Mutations in a minibinder against a putative bacterial pre-16S rRNA nuclease

The site on this putative bacterial pre-16S rRNA nuclease mixes exposed nonpolar side chains with amide and charged groups, spread over helices, a strand and loops. A binder faces the problem of covering the nonpolar surface while leaving the polar groups with partners or access to water. The starting design is a 64-residue minibinder.

Target sequence: MRILGIDFGKKRVGLSLTDEKGMMAFPHGVYENDFTLLKRVVALINEKGVGEIVIGHSLDKAGKPNEIHKRVEEFVTDLTLETGLPIHLEPEQYTTQAALRIQGRNAMTDAAAATLILENFITRHKNN

Starting binder sequence: HLSPEERERRERLRRYYDAAMVVYPVLMEALRGPNAGKLTPEQRALVEGPAEEYRRRIERLAAQ

In silico complex, binder last:
Amino acid sequence: MRILGIDFGKKRVGLSLTDEKGMMAFPHGVYENDFTLLKRVVALINEKGVGEIVIGHSLDKAGKPNEIHKRVEEFVTDLTLETGLPIHLEPEQYTTQAALRIQGRNAMTDAAAATLILENFITRHKNN
Amino acid sequence: HLSPEERERRERLRRYYDAAMVVYPVLMEALRGPNAGKLTPEQRALVEGPAEEYRRRIERLAAQ
């Protein structure tokens, strides 16, 4: 089964996918974070045969809930209701993707961050 | 002529190369670009590790 990696941003969402065995992560693309996001992500999940989801969120610097954290939680709820798939929230603080954010957000940075989120998840959960 | 196993291996390697061409430039821009000075030593190390790994992947793939 494939794993979907999501770098959840305020305006854009970076996407990555694994191979069918969940062993190697690849950048997929970037979606706009607008009202179509959920539908597009569900369509991708169905098209690619995704069985597990990992979401990093990049805007909670203080470790406290804020507007973007609330949006992530709402998205996770909606995605769970639509797919029934396990969703893992990965803390971003002191991570490679957080360090990359110093350059600012763009399509290349967002897709790269999503790939690194998945690689980190695979290392922690598949190699254990 | 390639066996099915060797074809699959080459396809996986090509996927790694394609992914590296997206990820590696981003990592190197963070390390050597105009905002590189904003990284703390810890943040720099967090980027350098993956950057070196992607560099090694690219080198191995180029040798195939």

All structures and binding outcomes here are computed, not measured.

Initially, the binder's first helix runs from target Met24, Phe26 and Pro27 across Ala112 to Leu100 and Gln103. The binder's loop lies beside target Ala99 and Ile102, and its second helix meets target Tyr94, Thr95, Thr96 and Glu119. In each round a script mutates the parent, the best design so far, and mutations carry forward only when predicted binding improves.

Round 1. Arg12→Met + Gln43→Ile, one in each helix, reduces predicted binding. Met12 keeps arginine's contact with target Met24 and adds target Asp19, but Ile43 only grazes target Thr95 and Ala99, whereas glutamine rests against Ala99. Binder Leu46 also loses target Tyr94 and Thr95, and binder Asn35 loses target Gln103. Looser packing may explain the decline, though neither mutation is tested alone.

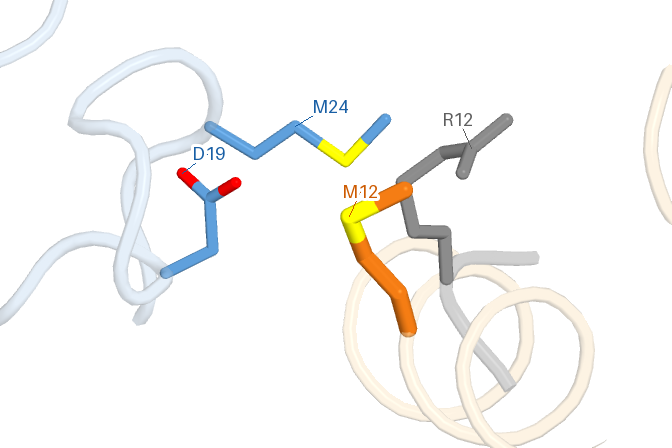
Arg12→Met beside target Asp19 and Met24, with the old side chain gray, the new one orange and target residues blue. Only one of the repeated predictions is pictured each time, with dashes for its possible hydrogen bonds; the discussion ignores those that don't recur across predictions.

Round 2. With Ala30→Glu, late in the first helix, computed binding goes down sharply. The parent's alanine sits against target Gln103 and hydrogen-bonds to it through the backbone. The variant cannot be placed reliably on the target, so its contacts are unknown. A long, charged side chain may be hard to accommodate so near target Leu100 and Ile102.

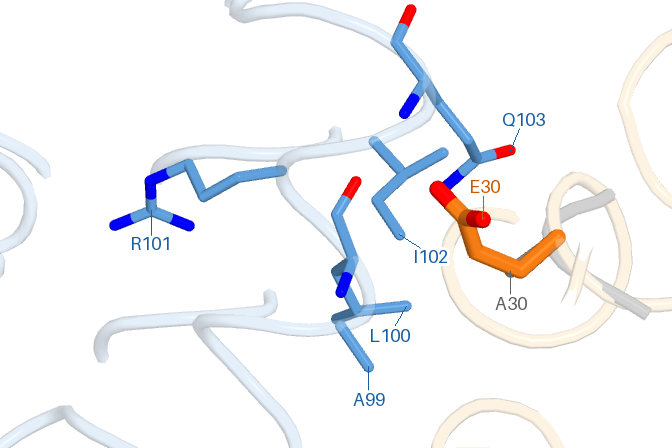
Ala30→Glu laid onto the parent's pose, with target Ala99, Leu100, Arg101, Ile102 and Gln103.

Round 3. The variant Val26→Asn + Lys38→Glu is expected to be a much weaker binder. In the parent, Val26 on the first helix nestles among target Leu100, Met108, Thr109 and Ala112, while Lys38 in the loop touches target Ile102. No dependable complex emerges for the variant. Burying an amide in that largely nonpolar patch is plausibly costly, but the charge reversal may also contribute.

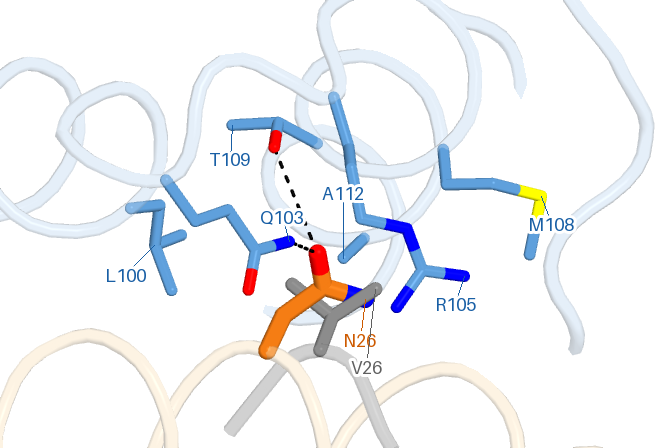
Val26→Asn with target Leu100, Gln103, Arg105, Met108, Thr109 and Ala112.

Round 4. Arg15→Glu, in the first helix, leaves predicted binding essentially unchanged. Glutamate removes a positive charge near target Arg2 and still lies against target Phe26, while binder Ala30 loses its packing with target Gln103. Relieving the apparent repulsion brings no net benefit, and the parent keeps Arg15.

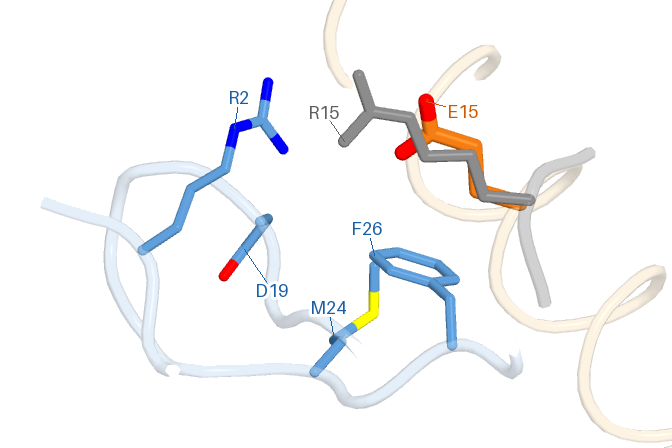
Arg15→Glu with target Arg2, Asp19, Met24 and Phe26.

Round 5. Val22→Leu + Leu39→Met comes out about level with the parent in the prediction. On the first helix, Leu22 touches target Pro27 just as valine does. In the loop, Met39 trades target Ala99 for Ile102, and elsewhere binder Tyr54 stops packing against target Glu119. Both mutations preserve nonpolar character without extending the interface, which fits the neutral result.

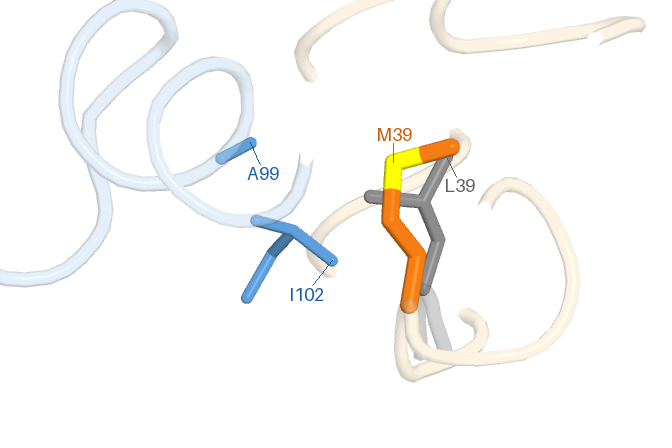
Leu39→Met with target Ala99 and Ile102.

Round 6. Leu27→Ile + Ala30→Ile, both in the first helix, greatly reduces predicted binding. The parent's Leu27 contacts target Leu100 and its Ala30 contacts target Gln103, but the variant's position is uncertain. Isoleucine branches close to the backbone, and two on neighboring turns may crowd the target or strain the helix. Their effects cannot be separated.

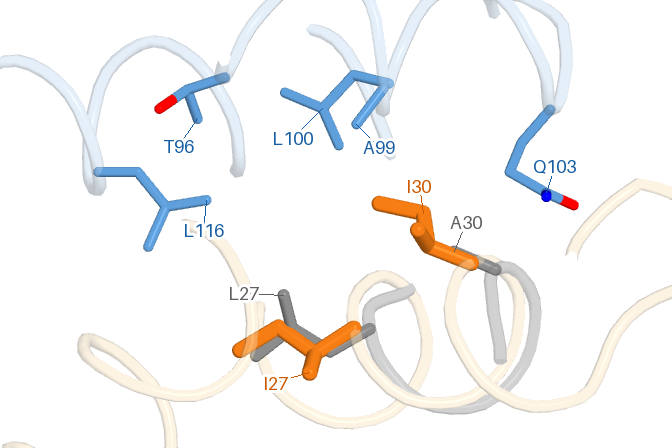
Leu27→Ile + Ala30→Ile with target Thr96, Ala99, Leu100, Gln103 and Leu116.

Round 7. With Val22→Phe + Ala30→Thr, both in the first helix, computed binding goes up. Phe22 retains target Pro27 and also reaches Met108, Ala111 and Ala112, bridging the target's strand and helix. Thr30 hydrogen-bonds to target Gln103 and packs against Leu100 and Ile102, a mixed setting suited to its hydroxyl and methyl groups. Binder Asn35 shifts from target Gln103 to Ile102, hydrogen-bonding to its backbone, while binder Leu27 and Leu39 lose target Leu100 and Ala99, respectively. Either mutation or both may supply the gain, and the variant becomes the parent.

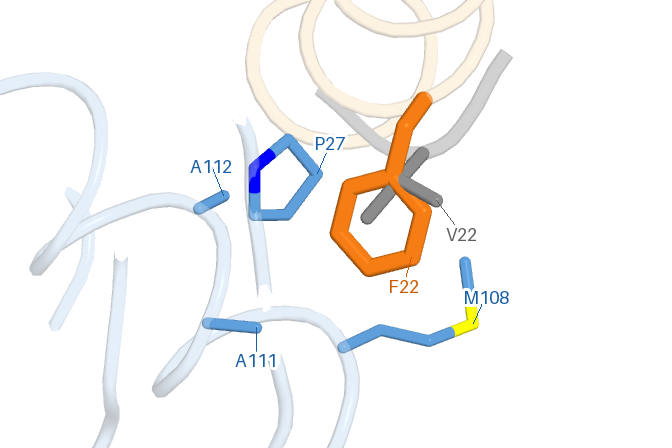
Val22→Phe with target Pro27, Met108, Ala111 and Ala112.

Round 8. Arg12→Phe + Tyr54→Lys falls far behind in the prediction. In the parent, Arg12 on the first helix lies against target Met24, and Tyr54 on the second only brushes target Thr115, Leu116 and Glu119. Lysine could in principle pair with that glutamate, but the variant has no reliable binding geometry. The parent's modest contacts do not explain so large a loss.

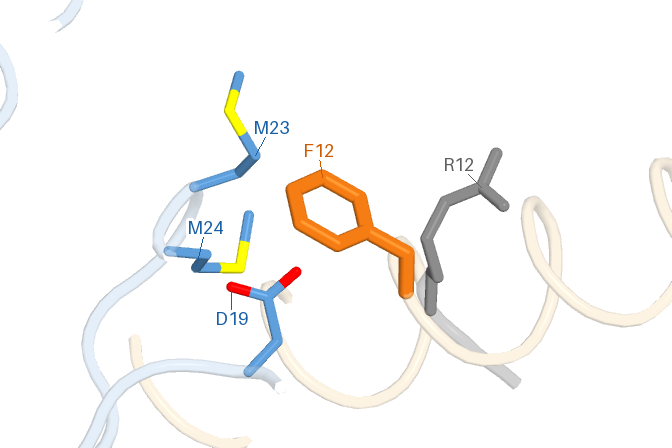
Arg12→Phe with target Asp19, Met23 and Met24.

Round 9. Tyr16→Arg, in the first helix, gives a design expected to be a far weaker binder. The parent's tyrosine rests on target Met24, and aromatic rings generally pair well with methionine. A flexible, charged replacement may fail to hold that contact in this parent, although the modelled complex is too uncertain to show what arginine does.

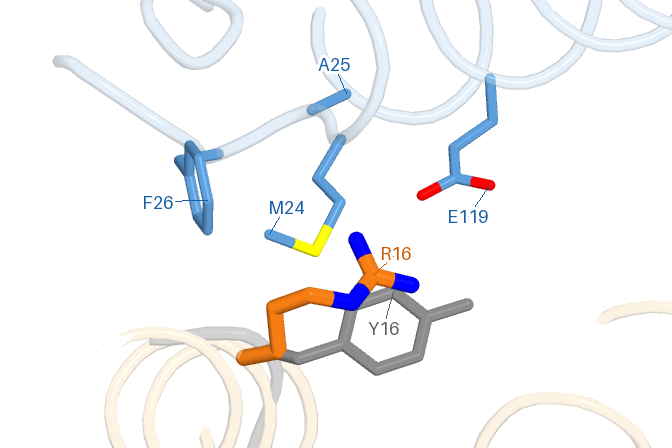
Tyr16→Arg laid onto the parent's pose, with target Met24, Ala25, Phe26 and Glu119.

Round 10. After Glu29→Met + Leu39→His, predicted binding is greatly reduced. The parent's Glu29, on the first helix, leans on target Gln103, and its loop residue Leu39 now covers target Ile102. The variant yields no trustworthy contacts. Placing a nonpolar group beside the amide and a polar ring beside the isoleucine could worsen either match.

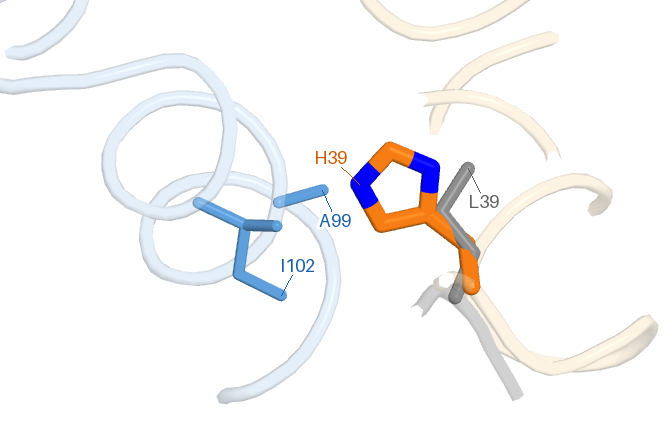
Leu39→His with target Ala99 and Ile102.

Round 11. Arg15→Glu + Thr30→Ala, both in the first helix, sends computed binding steeply down. Glu15 touches target Met24 and Phe26 but lacks the salt bridge that Arg15 makes with target Glu20 in this parent. Ala30 touches target Gln103, giving up threonine's hydrogen bond and its packing with target Leu100 and Ile102. Binder Val26 and Asn35 also lose hydrogen bonds and binder Glu29 loses target Gln103, although binder Leu39 regains target Ala99. The neutral result of round 4 points toward the loss of Thr30 as the cause, but that comparison involves a different parent.

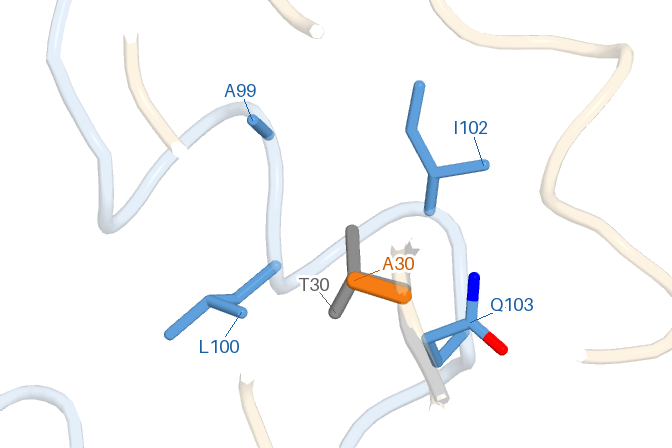
Thr30→Ala with target Ala99, Leu100, Ile102 and Gln103.

Round 12. Pro25→Asn, within the first helix, comes out ahead in the prediction and is carried forward. Neither residue makes a consistent target contact, though binder Arg15 is no longer close to the like charge of target Arg2. The benefit is probably indirect: proline lacks the backbone hydrogen needed for regular helical bonding, so replacing it may let the helix present its neighbors Phe22 and Val26 better.

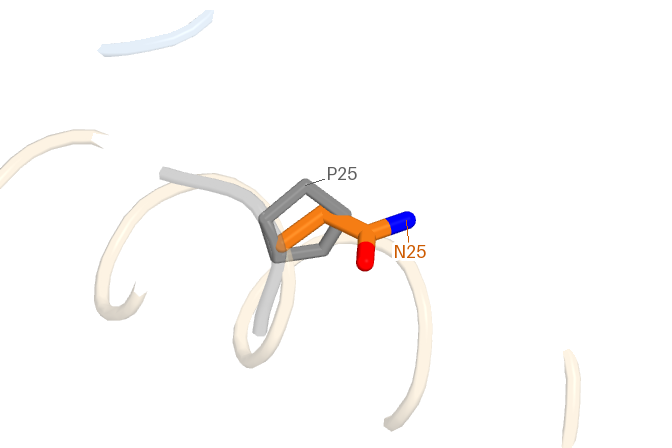
Pro25→Asn, with no target residue close enough to be drawn.

Round 13. With Ala19→Ile in the first helix, the design is expected to be a much weaker binder. The parent's alanine sets its lone methyl group against target Phe26, whereas the variant finds no well-defined placement. The helix probably passes too close to the target's strand here to admit a larger, branched side chain.

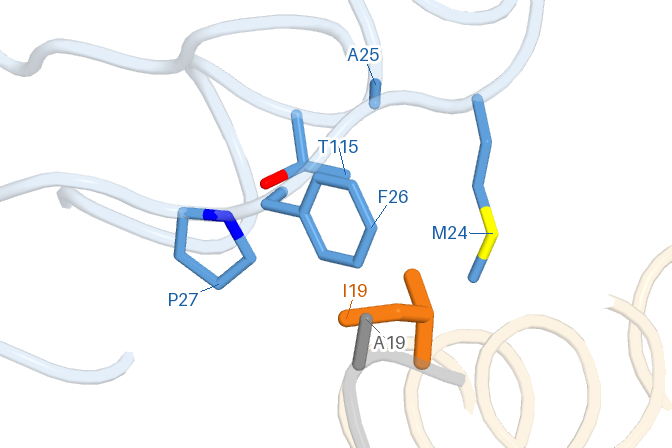
Ala19→Ile with target Met24, Ala25, Phe26, Pro27 and Thr115.

Round 14. Tyr16→Arg + Arg32→Glu, both in the first helix, improves predicted binding, and the pair enters the parent. By this stage binder Tyr16 hydrogen-bonds to target Asp19 and lies against Met24 and Phe26. Arg16 preserves that packing and forms a salt bridge with the aspartate. Binder position 32 has no persistent target contact before or after. The contrast with round 9 suggests that context matters: Asn25 may help position 16 reach target Asp19, or Glu32 may help indirectly by offsetting the added positive charge.

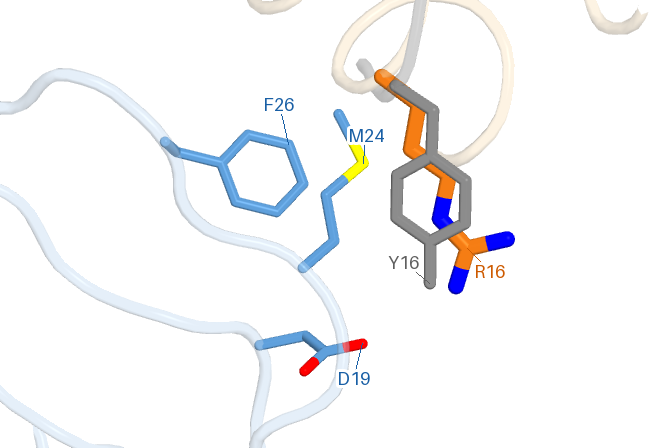
Tyr16→Arg with target Asp19, Met24 and Phe26.

Round 15. For Thr30→Phe + Asn35→Lys, in the first helix and loop, computed binding drops far below the parent's. Both original residues touch target Ile102, and Thr30 also meets target Leu100 and hydrogen-bonds to Gln103. The variant's arrangement is unresolved. Phenylalanine removes the hydroxyl and adds bulk, consistent with limited room at position 30, though lysine may share responsibility.

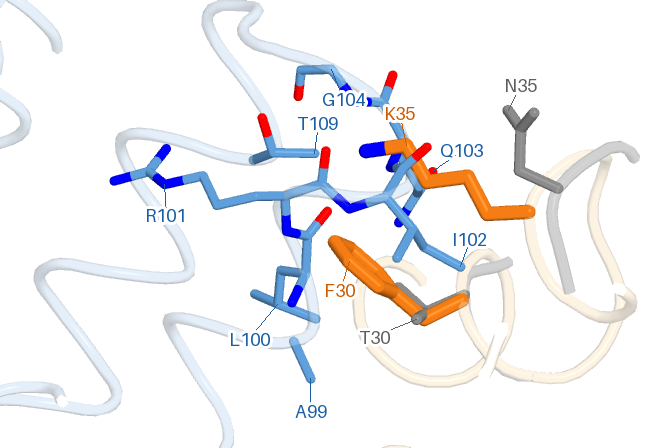
Thr30→Phe + Asn35→Lys laid onto the parent's pose, with target Ala99 through Gly104 and Thr109.

Round 16. Val26→Asn + Leu39→Met, in the first helix and loop, comes out far behind in the prediction. Asn26 keeps only target Ala112, losing valine's packing with Leu100, Met108 and Thr109 and the backbone hydrogen bond to target Gln103. Met39 retains target Ile102, and binder Val47 gains target Ala99. The lost contacts center on position 26, which, together with round 3, suggests that this patch prefers a nonpolar side chain.

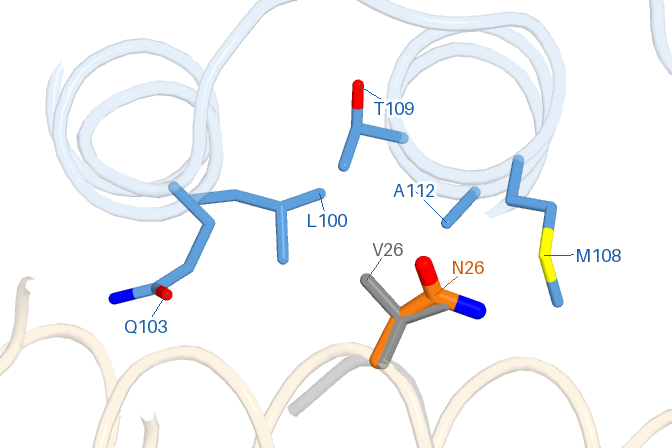
Val26→Asn with target Leu100, Gln103, Met108, Thr109 and Ala112.

The best design overall is that of round 14, carrying Tyr16→Arg + Val22→Phe + Pro25→Asn + Ala30→Thr + Arg32→Glu. Its interface is modelled with confidence, and it is expected to be a much stronger binder than the starting design.

Final binder sequence: HLSPEERERRERLRRRYDAAMFVYNVLMETLEGPNAGKLTPEQRALVEGPAEEYRRRIERLAAQ

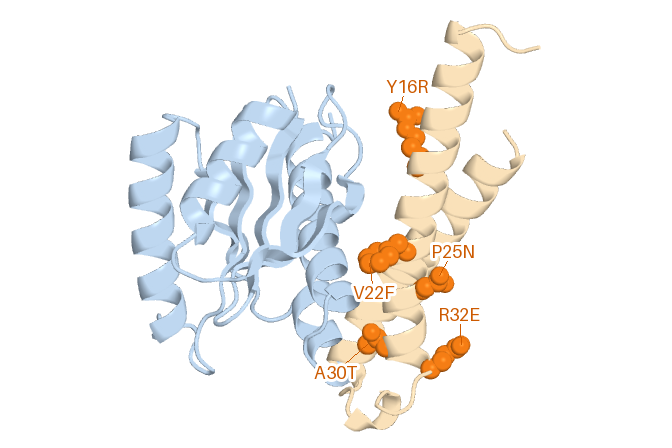
The final complex, with the target pale blue, the binder pale orange and side chains that differ from the start as orange spheres.

The predictions favor a first helix with a closely fitted nonpolar center: small Ala19 against target Phe26, aromatic Phe22 spanning target Pro27, Met108, Ala111 and Ala112, Val23 against target Thr115 and Leu116, and Val26 between target Leu100 and Met108. Polar contacts flank this center. Compact Thr30 hydrogen-bonds to target Gln103, and Arg16 pairs with target Asp19, although that arginine is favored only in the design that also has Asn25 and Glu32. In support, binder Asn35, Lys38 and Leu39 cover target Ile102, binder Leu46 meets target Tyr94 and Thr95, and binder Arg57 pairs with target Glu119.

On the binder, the predictions disfavor branched bulk at position 19, proline at 25 and glutamate at 30. Paired mutations also argue, less directly, against a polar residue at 26 and against large side chains or a return to alanine at 30.